# A nanobody interface with a Deinococcus BrnT family toxin

A phenylalanine on a β-strand of the target, a BrnT family toxin from Deinococcus, lies beneath the CDR3 loop of the starting nanobody. Beside it, CDR2 meets a short strand and a loop bearing an aspartate.

Target sequence: MEFNWDFANLEHIARHKVEPEEAEEAATDPDAVSQPAHRGPGGQARFAFIGATEAGRLLVVVLEPRGEKARVVTARPASTEERRRYELQE

Starting binder sequence: QLQLVESGGGLVQPGGSLRLSCEASGFTFSRYSMGWYRQAPGKQRELVAFISSRGNTNYADSVKGRFTISRDNAKNTVYLQMNSLRPEDTAIYYCATGRSPLALVLGADLYWGKGTPVTVSS

The predicted pose of the binder on its target:
């Protein structure tokens, strides 16, 4: 699994105090929970996952497919509601 | 050796139903995400639905409300219940597996079945 990182998306997730390694760990969590995501400005498909890092931190990671790679659009801590969805997986 | 064997495809009238099955072997099925893709003639393969190891599901907008993905870990089998079928659902349907839901979204690091054809026609 490979991710596209550049200055823009690294800077964006840094505002949420998320390291690129944490975003990758959460996005590849086998137990990640998918949730709806809006399309990008150019109509690009986006996908949102609630996943855990190796340290147990719950993140929401929004991605755009780029071939077989993923571009992280944003990554931020999960809300109370999102954490509950991950824990219950209904 | 990892194997995915689809069955249940066929010819059906618009508004009809089919249930696809995919029997898996050669890996720990309960720890993998499973998905269904389809490829219509002249089009690229597209994700239809996936189900995570813990049973979390996701559907393409074009099938939401009509198709249901499920899994039976005791039988190493994933299913796709297809209701209210339309001519545009005509395609070869492929079972796929990956280590995470993201793998299914990207089509990356997947193992693929051989496919089962579905034709929706009068």
């Amino acid at each position: 699994m490979e991710f596209n990182w550049d200055f823009a998306n690294l800077e964006h997730i840094a505002r949420h105090k998320v390291e690129p390694e944490e975003a990758e760990e959460a996005a590849t969590d086998p137990d990640a929970v998918s949730q709806p995501a809006h399309r990008g400005p150019g109509g690009q498909a986006r996908f949102a996952f609630i996943g855990a890092t190796e340290a147990g931190r719950l993140l929401v990671v929004v991605l755009e497919p780029r071939g077989e790679k993923a571009r992280v659009v944003t990554a931020r801590p999960a809300s109370t509601e999102e954490r509950r969805r991950y824990e219950l997986q209904e | 050796q990892l194997q995915l064997v689809e069955s249940g495809g066929g010819l059906v009238q618009p508004g009809g139903s089919l249930r696809l099955s995919c029997e898996a072997s050669g890996f720990t099925f309960s720890r993998y995400s499973m998905g269904w893709y389809r490829q219509a003639p002249g089009k690229q393969r597209e994700l239809v639905a996936f189900i995570s190891s813990r049973g979390n599901t996701n559907y393409a907008d074009s099938v939401k409300g009509r198709f249901t993905i499920s899994r039976d870990n005791a039988k190493n089998t994933v299913y796709l219940q297809m209701n209210s079928l339309r001519p545009e659902d005509t395609a070869i349907y492929y079972c796929a597996t990956g280590r995470s839901p993201l793998a299914l979204v990207l089509g990356a690091d997947l193992y693929w079945g051989k496919g089962t054809p579905v034709t929706v026609s009068s």

All structures and changes in binding are computed, and none is confirmed by measurement. Numbering is sequential along each chain and follows no antibody scheme. Every mutation is in the binder, and each variant is built on and compared with the running best, initially the starting design.

## The CDR3 hydrophobic patch and the CDR2 edge

The combined Leu102 to Trp and Val105 to Ala mutations are predicted to reduce affinity greatly. Binder Leu102 originally rests against target Met1, Phe3, Ala27 and Phe49, and binder Val105 against target Phe47. The variant cannot be placed reliably on the target, so crowding by tryptophan and lost packing at alanine are only possible explanations.

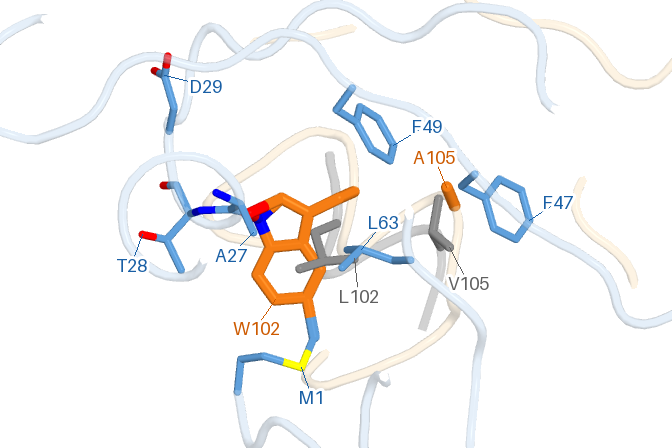
Leu102 to Trp and Val105 to Ala near target Met1, Phe47 and Phe49, with old side chains gray, new ones orange and target residues blue. These views use one predicted model apiece and draw its polar contacts as dashes; only those that persist from model to model count as bonds in the text.

For the binder carrying Asn56 to Met, modelled association is disfavored relative to the running best. Asparagine touches target Val33 and hydrogen bonds to the backbone and side chain of target Ser34. Methionine only packs against these residues, and a new contact between binder Leu102 and target Leu63 apparently does not make up for the lost bonds.

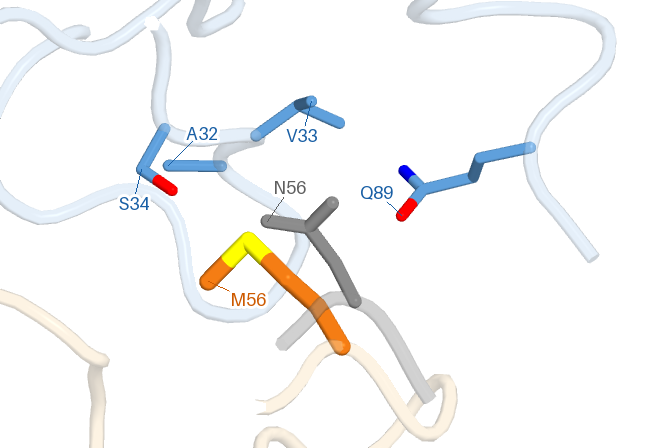
Asn56 to Met beside target Val33 and Ser34.

Versus the running best, the Arg54 to His variant is predicted to be the stronger binder, and it is carried forward. Histidine keeps arginine's contacts with target Asp31 and Gln89 and adds a hydrogen bond to Asp31, suggesting that the compact ring places a donor well. Elsewhere, binder Leu102 reaches target Leu63, while binder Asn56 loses its bond to the side chain of target Ser34.

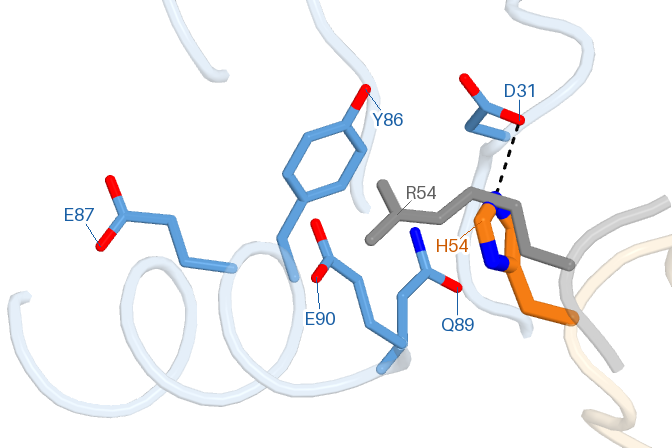
Arg54 to His near target Asp31, Gln89 and Glu90.

## The target segment from Thr28 to Ser34 and its surroundings

With Pro101 to Asn applied, binding is expected to be sharply reduced. This CDR3 proline lies against target Pro30 and Phe49. Asparagine keeps the Phe49 contact and hydrogen bonds to the backbone of target Ala32, but leaves Pro30. The new bond probably cannot replace proline's nonpolar fit and its restraint on the loop.

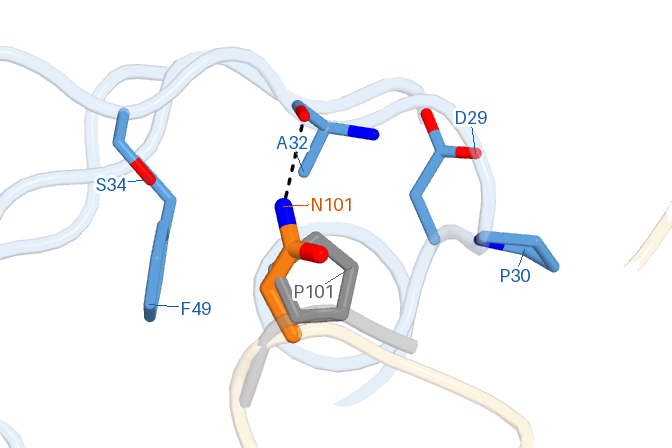
Pro101 to Asn among target Pro30, Ala32 and Phe49.

For Ser53 to Tyr together with Asn58 to Val, the predicted outcome is a large loss of affinity. In the running best, binder Ser53 only grazes target Pro30 and Asp31, and binder Asn58 hydrogen bonds to target Ser34. No dependable bound arrangement emerges. Valine's side chain cannot make that bond and tyrosine adds bulk, but their effects cannot be separated.

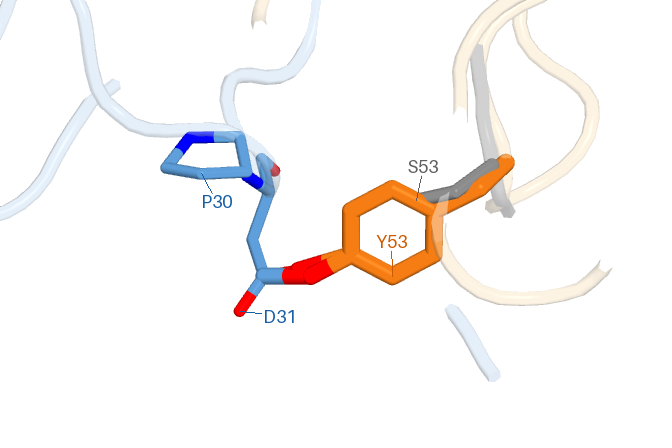
Ser53 to Tyr beside target Pro30 and Asp31.

Carrying Pro101 to Ile, the binder is predicted to bind far worse than the running best. Isoleucine retains target Phe49 but exchanges target Pro30 for Ala32 and Ser34, and binder Asn56 loses its bond to the Ser34 backbone. Hydrophobicity alone seems insufficient at this position.

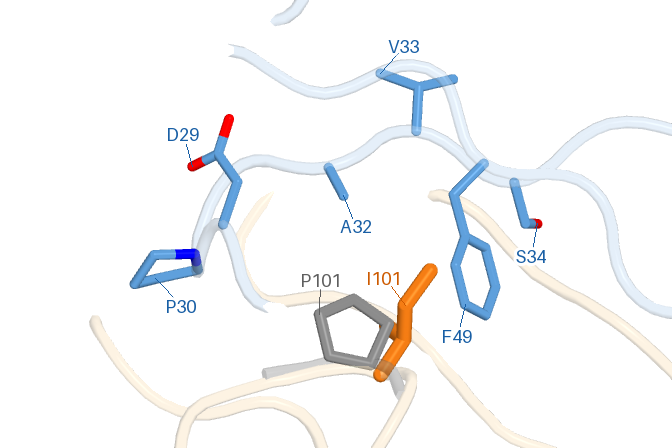
Pro101 to Ile near target Pro30, Ala32, Ser34 and Phe49.

The paired His54 to Arg and Arg99 to Glu mutations lower the computed affinity. The restored arginine makes a salt bridge to target Asp31 in place of histidine's hydrogen bond and touches target Gln89 and Glu90, while binder Ser53 gains a bond to Asp31. Binder position 99 scarcely meets target Pro30 with either side chain. These contacts do not explain the loss, although it agrees with the earlier preference for histidine.

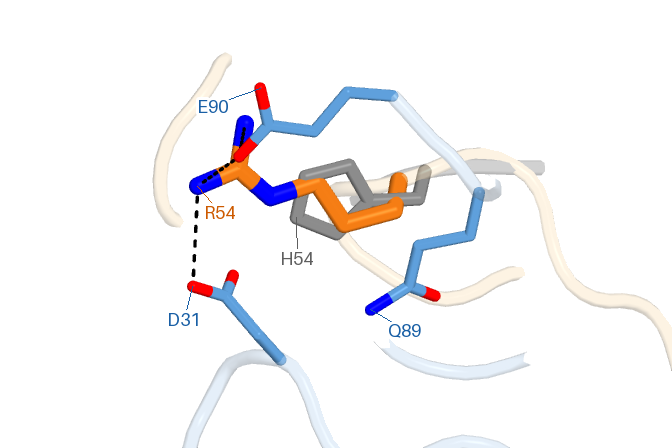
His54 to Arg beside target Asp31, Gln89 and Glu90.

For the binder carrying Ser100 to Gly and Leu102 to Ile, predicted association is strongly disfavored. Serine originally contacts target Thr28, and leucine occupies the hydrophobic patch around target Phe49. The variant has no well-defined placement. Glycine may loosen CDR3, or β-branched isoleucine may fit the patch poorly.

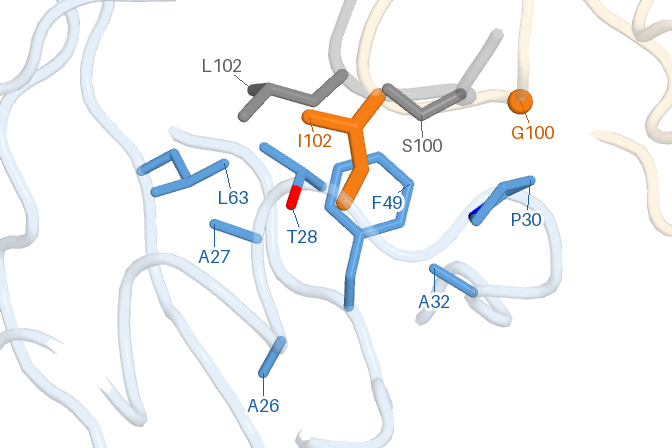
Ser100 to Gly and Leu102 to Ile near target Ala27, Thr28, Phe49 and Leu63.

Versus the running best, the variant with Asn58 to Asp and Pro101 to Leu is modelled as the weaker binder. Aspartate loses the hydrogen bond to target Ser34, and leucine keeps target Phe49 but gives up Pro30. Either loss could outweigh the contact that binder Leu102 gains with target Ala70.

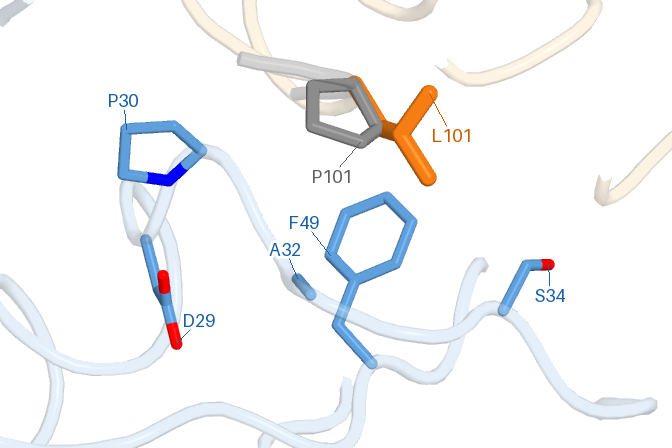
Pro101 to Leu near target Pro30, Ser34 and Phe49.

## The CDR3 flanks and the Ser34 strand

With Ser100 to Asn and Leu106 to Ile applied, binding is predicted to be enhanced, and both mutations join the running best. Asparagine preserves the contact with target Thr28 and adds a hydrogen bond to its backbone. Isoleucine covers the same target residues as leucine (Met1, Pro65, Glu68, Lys69 and Ala70), and binder Val105 now reaches target Phe49. The added bond is a plausible contributor, but neither mutation is tested alone.

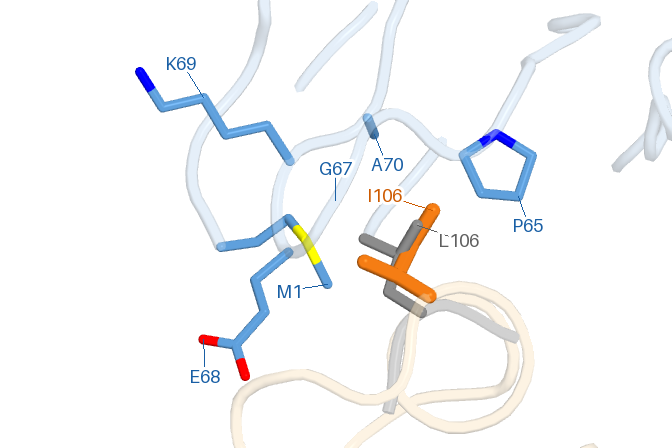
Leu106 to Ile against target Met1, Pro65, Glu68, Lys69 and Ala70.

For Phe50 to Met with Asn56 to Val, the computed outcome is a steep loss of affinity. Phenylalanine leans on target Ser34, whereas methionine finds no lasting contact. Valine loses asparagine's packing against target Val33 and its bond to the Ser34 backbone. Together, the mutations appear to release much of CDR2's hold on this strand.

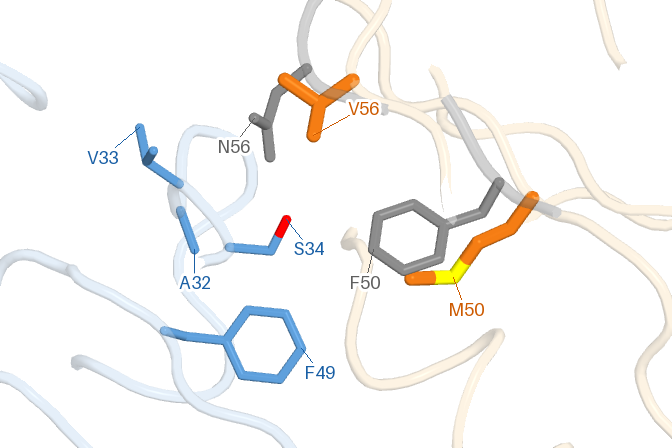
Phe50 to Met and Asn56 to Val near target Val33, Ser34 and Phe49.

Carrying Asn58 to Gly and Asp109 to Pro, the binder is expected to bind much worse than the running best. The original residues hydrogen bond to target Ser34 and the backbone of target Met1, respectively. The variant's position on the target is uncertain, but removing polar anchors and altering backbone flexibility could each contribute.

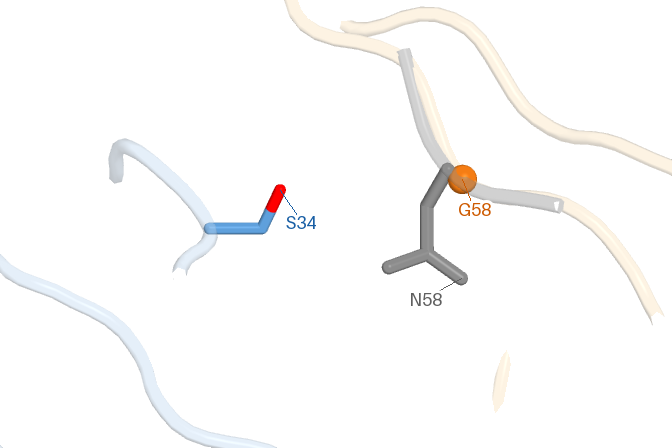
Asn58 to Gly beside target Ser34.

## The Asp31 loop and the neighboring hydrophobic surface

The Ser53 to Arg mutation enhances predicted affinity and is carried forward. Where serine only skims target Pro30 and Asp31, arginine forms a salt bridge with Asp31, and binder Phe50 also gains contact with target Phe49. A long, positively charged side chain seems well matched to this carboxylate.

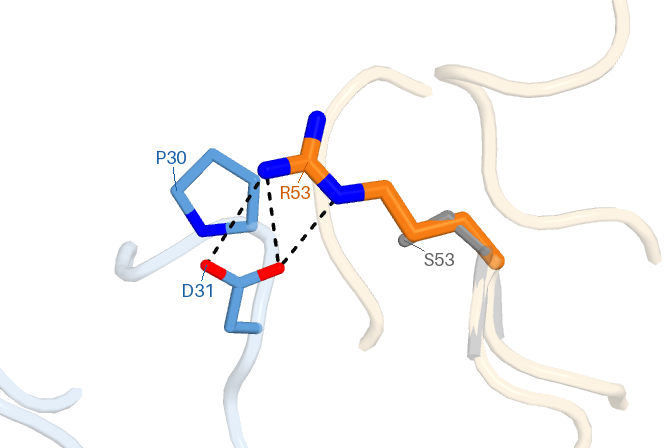
Ser53 to Arg beside target Pro30 and Asp31.

For the binder carrying Val105 to Tyr, modelled association is heavily disfavored. Tyrosine contacts target Phe47 and Phe49 as valine does. However, binder Phe50 parts from target Ser34 and Phe49, and binder Asn56 leaves target Val33 while gaining a hydrogen bond to target Gln89. The larger ring may keep its local contacts at the cost of displacing CDR2.

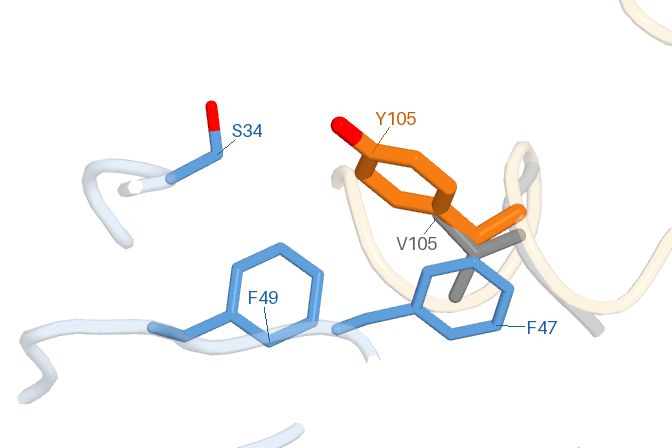
Val105 to Tyr near target Ser34, Phe47 and Phe49.

Versus the present running best, the Pro101 to Ile variant is again predicted to be the weaker binder, though less severely than before. Isoleucine keeps target Ala32 and Phe49 but trades Pro30 for Ser34. Binder Phe50 loses target Phe49, while binder Leu102 gains target Ala70. Every replacement of this proline forfeits the Pro30 contact, which suggests that the ring's shape matters.

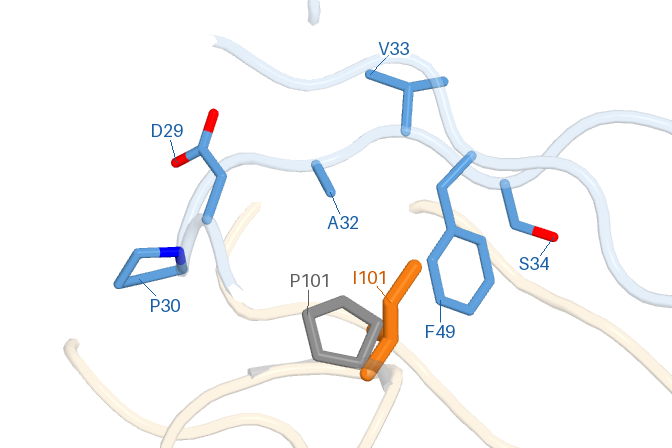
Pro101 to Ile among target Pro30, Ala32, Ser34 and Phe49.

With Arg53 to Trp applied, computed binding is greatly reduced. Tryptophan packs against target Asp31 and hydrogen bonds to it and to the backbone of target Pro30. The salt bridge is gone, however, and binder Pro101 loses target Ala32. The new bonds apparently do not offset the missing charge and the bulk of the ring.

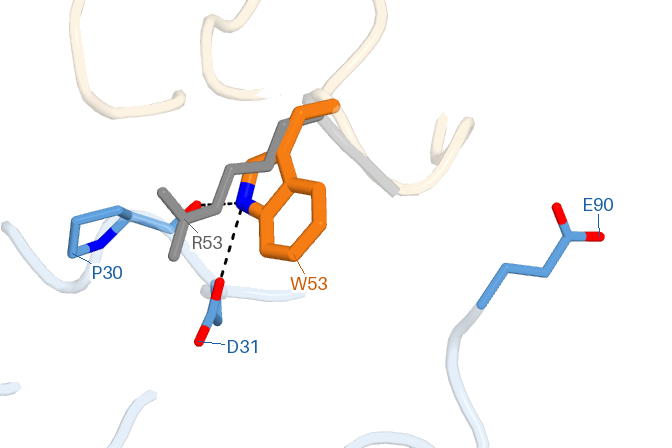
Arg53 to Trp near target Pro30, Asp31 and Glu90.

For Ile106 to Tyr, the prediction is a large loss of affinity. Tyrosine retains target Met1, Lys69 and Ala70 but loses Pro65 and Glu68, although binder Asn56 regains its side-chain bond to target Ser34. This surface seems to suit an aliphatic residue better than a long aromatic one.

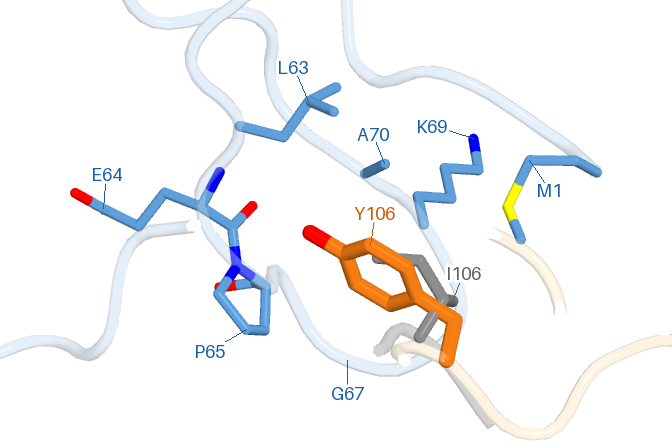
Ile106 to Tyr near target Met1, Pro65, Lys69 and Ala70.

Carrying Arg53 to Met, the binder is predicted to bind worse than the running best. Methionine rests on target Pro30 instead of pairing with Asp31, and binder Phe50 loses target Phe49. Since methionine is also long and flexible, arginine's advantage probably lies in its charge.

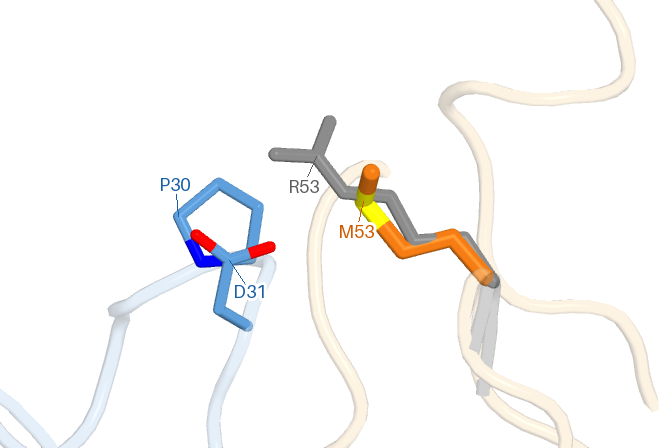
Arg53 to Met beside target Pro30 and Asp31.

The His54 to Arg and Leu102 to Arg mutations together reduce predicted affinity severely. Histidine bonds to target Asp31 and touches Gln89 and Glu90, while leucine sits among target Met1, Phe3, Ala27, Phe49 and Leu63. No reliable complex is obtained. Burying a charge in that nonpolar patch is likely to be costly, but arginine is already the less favored residue at binder position 54, so both may contribute.

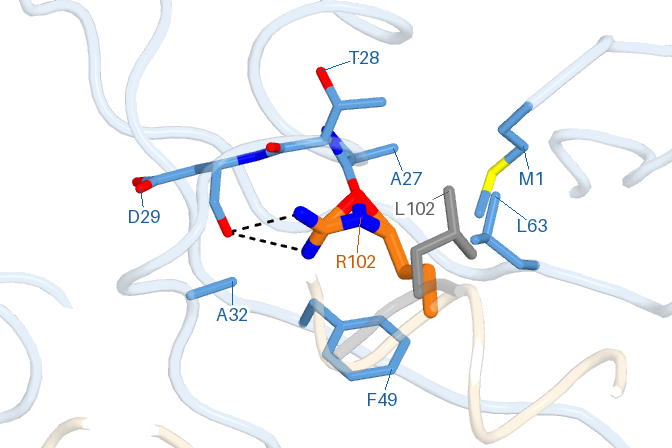
Leu102 to Arg near target Met1, Ala27, Phe49 and Leu63.

## The whole interface

The best design overall carries Ser53 to Arg, Arg54 to His, Ser100 to Asn and Leu106 to Ile, and is predicted to bind far better than the starting design. Its interface is modelled with confidence and also includes a salt bridge from binder framework residue Asp61 to target Arg39.

Final binder sequence: QLQLVESGGGLVQPGGSLRLSCEASGFTFSRYSMGWYRQAPGKQRELVAFISRHGNTNYADSVKGRFTISRDNAKNTVYLQMNSLRPEDTAIYYCATGRNPLALVIGADLYWGKGTPVTVSS

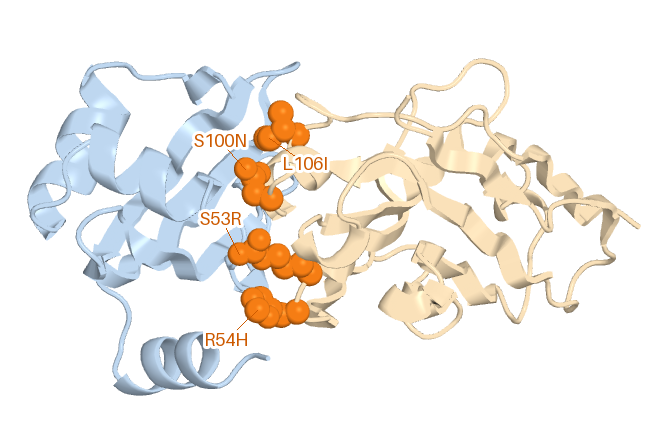
The whole final complex, with the target pale blue, the binder pale orange and side chains that differ from the start as orange spheres.

On the hydrophobic surface around target Phe49, the predictions favor nonpolar CDR3 residues of modest size: binder Pro101, Leu102, Val105 and Ile106. Flanking them, binder Asn100 and Asp109 hydrogen bond to the backbone at target Thr28 and Met1. The evidence for binder positions 100, 102 and 109, and for isoleucine over leucine at 106, comes only from paired mutations.

At target Asp31, the predictions favor a positive charge at binder position 53 and a hydrogen-bonding histidine at 54. At target Ser34, they favor the amide of binder Asn56 and, on paired evidence, keeping Asn58 and Phe50. They disfavor replacing binder Pro101, placing tyrosine at 105 or 106, and exchanging the polar anchors of CDR2 for hydrophobic side chains. Added bulk, β-branching or charge at binder position 102 is probably also best avoided.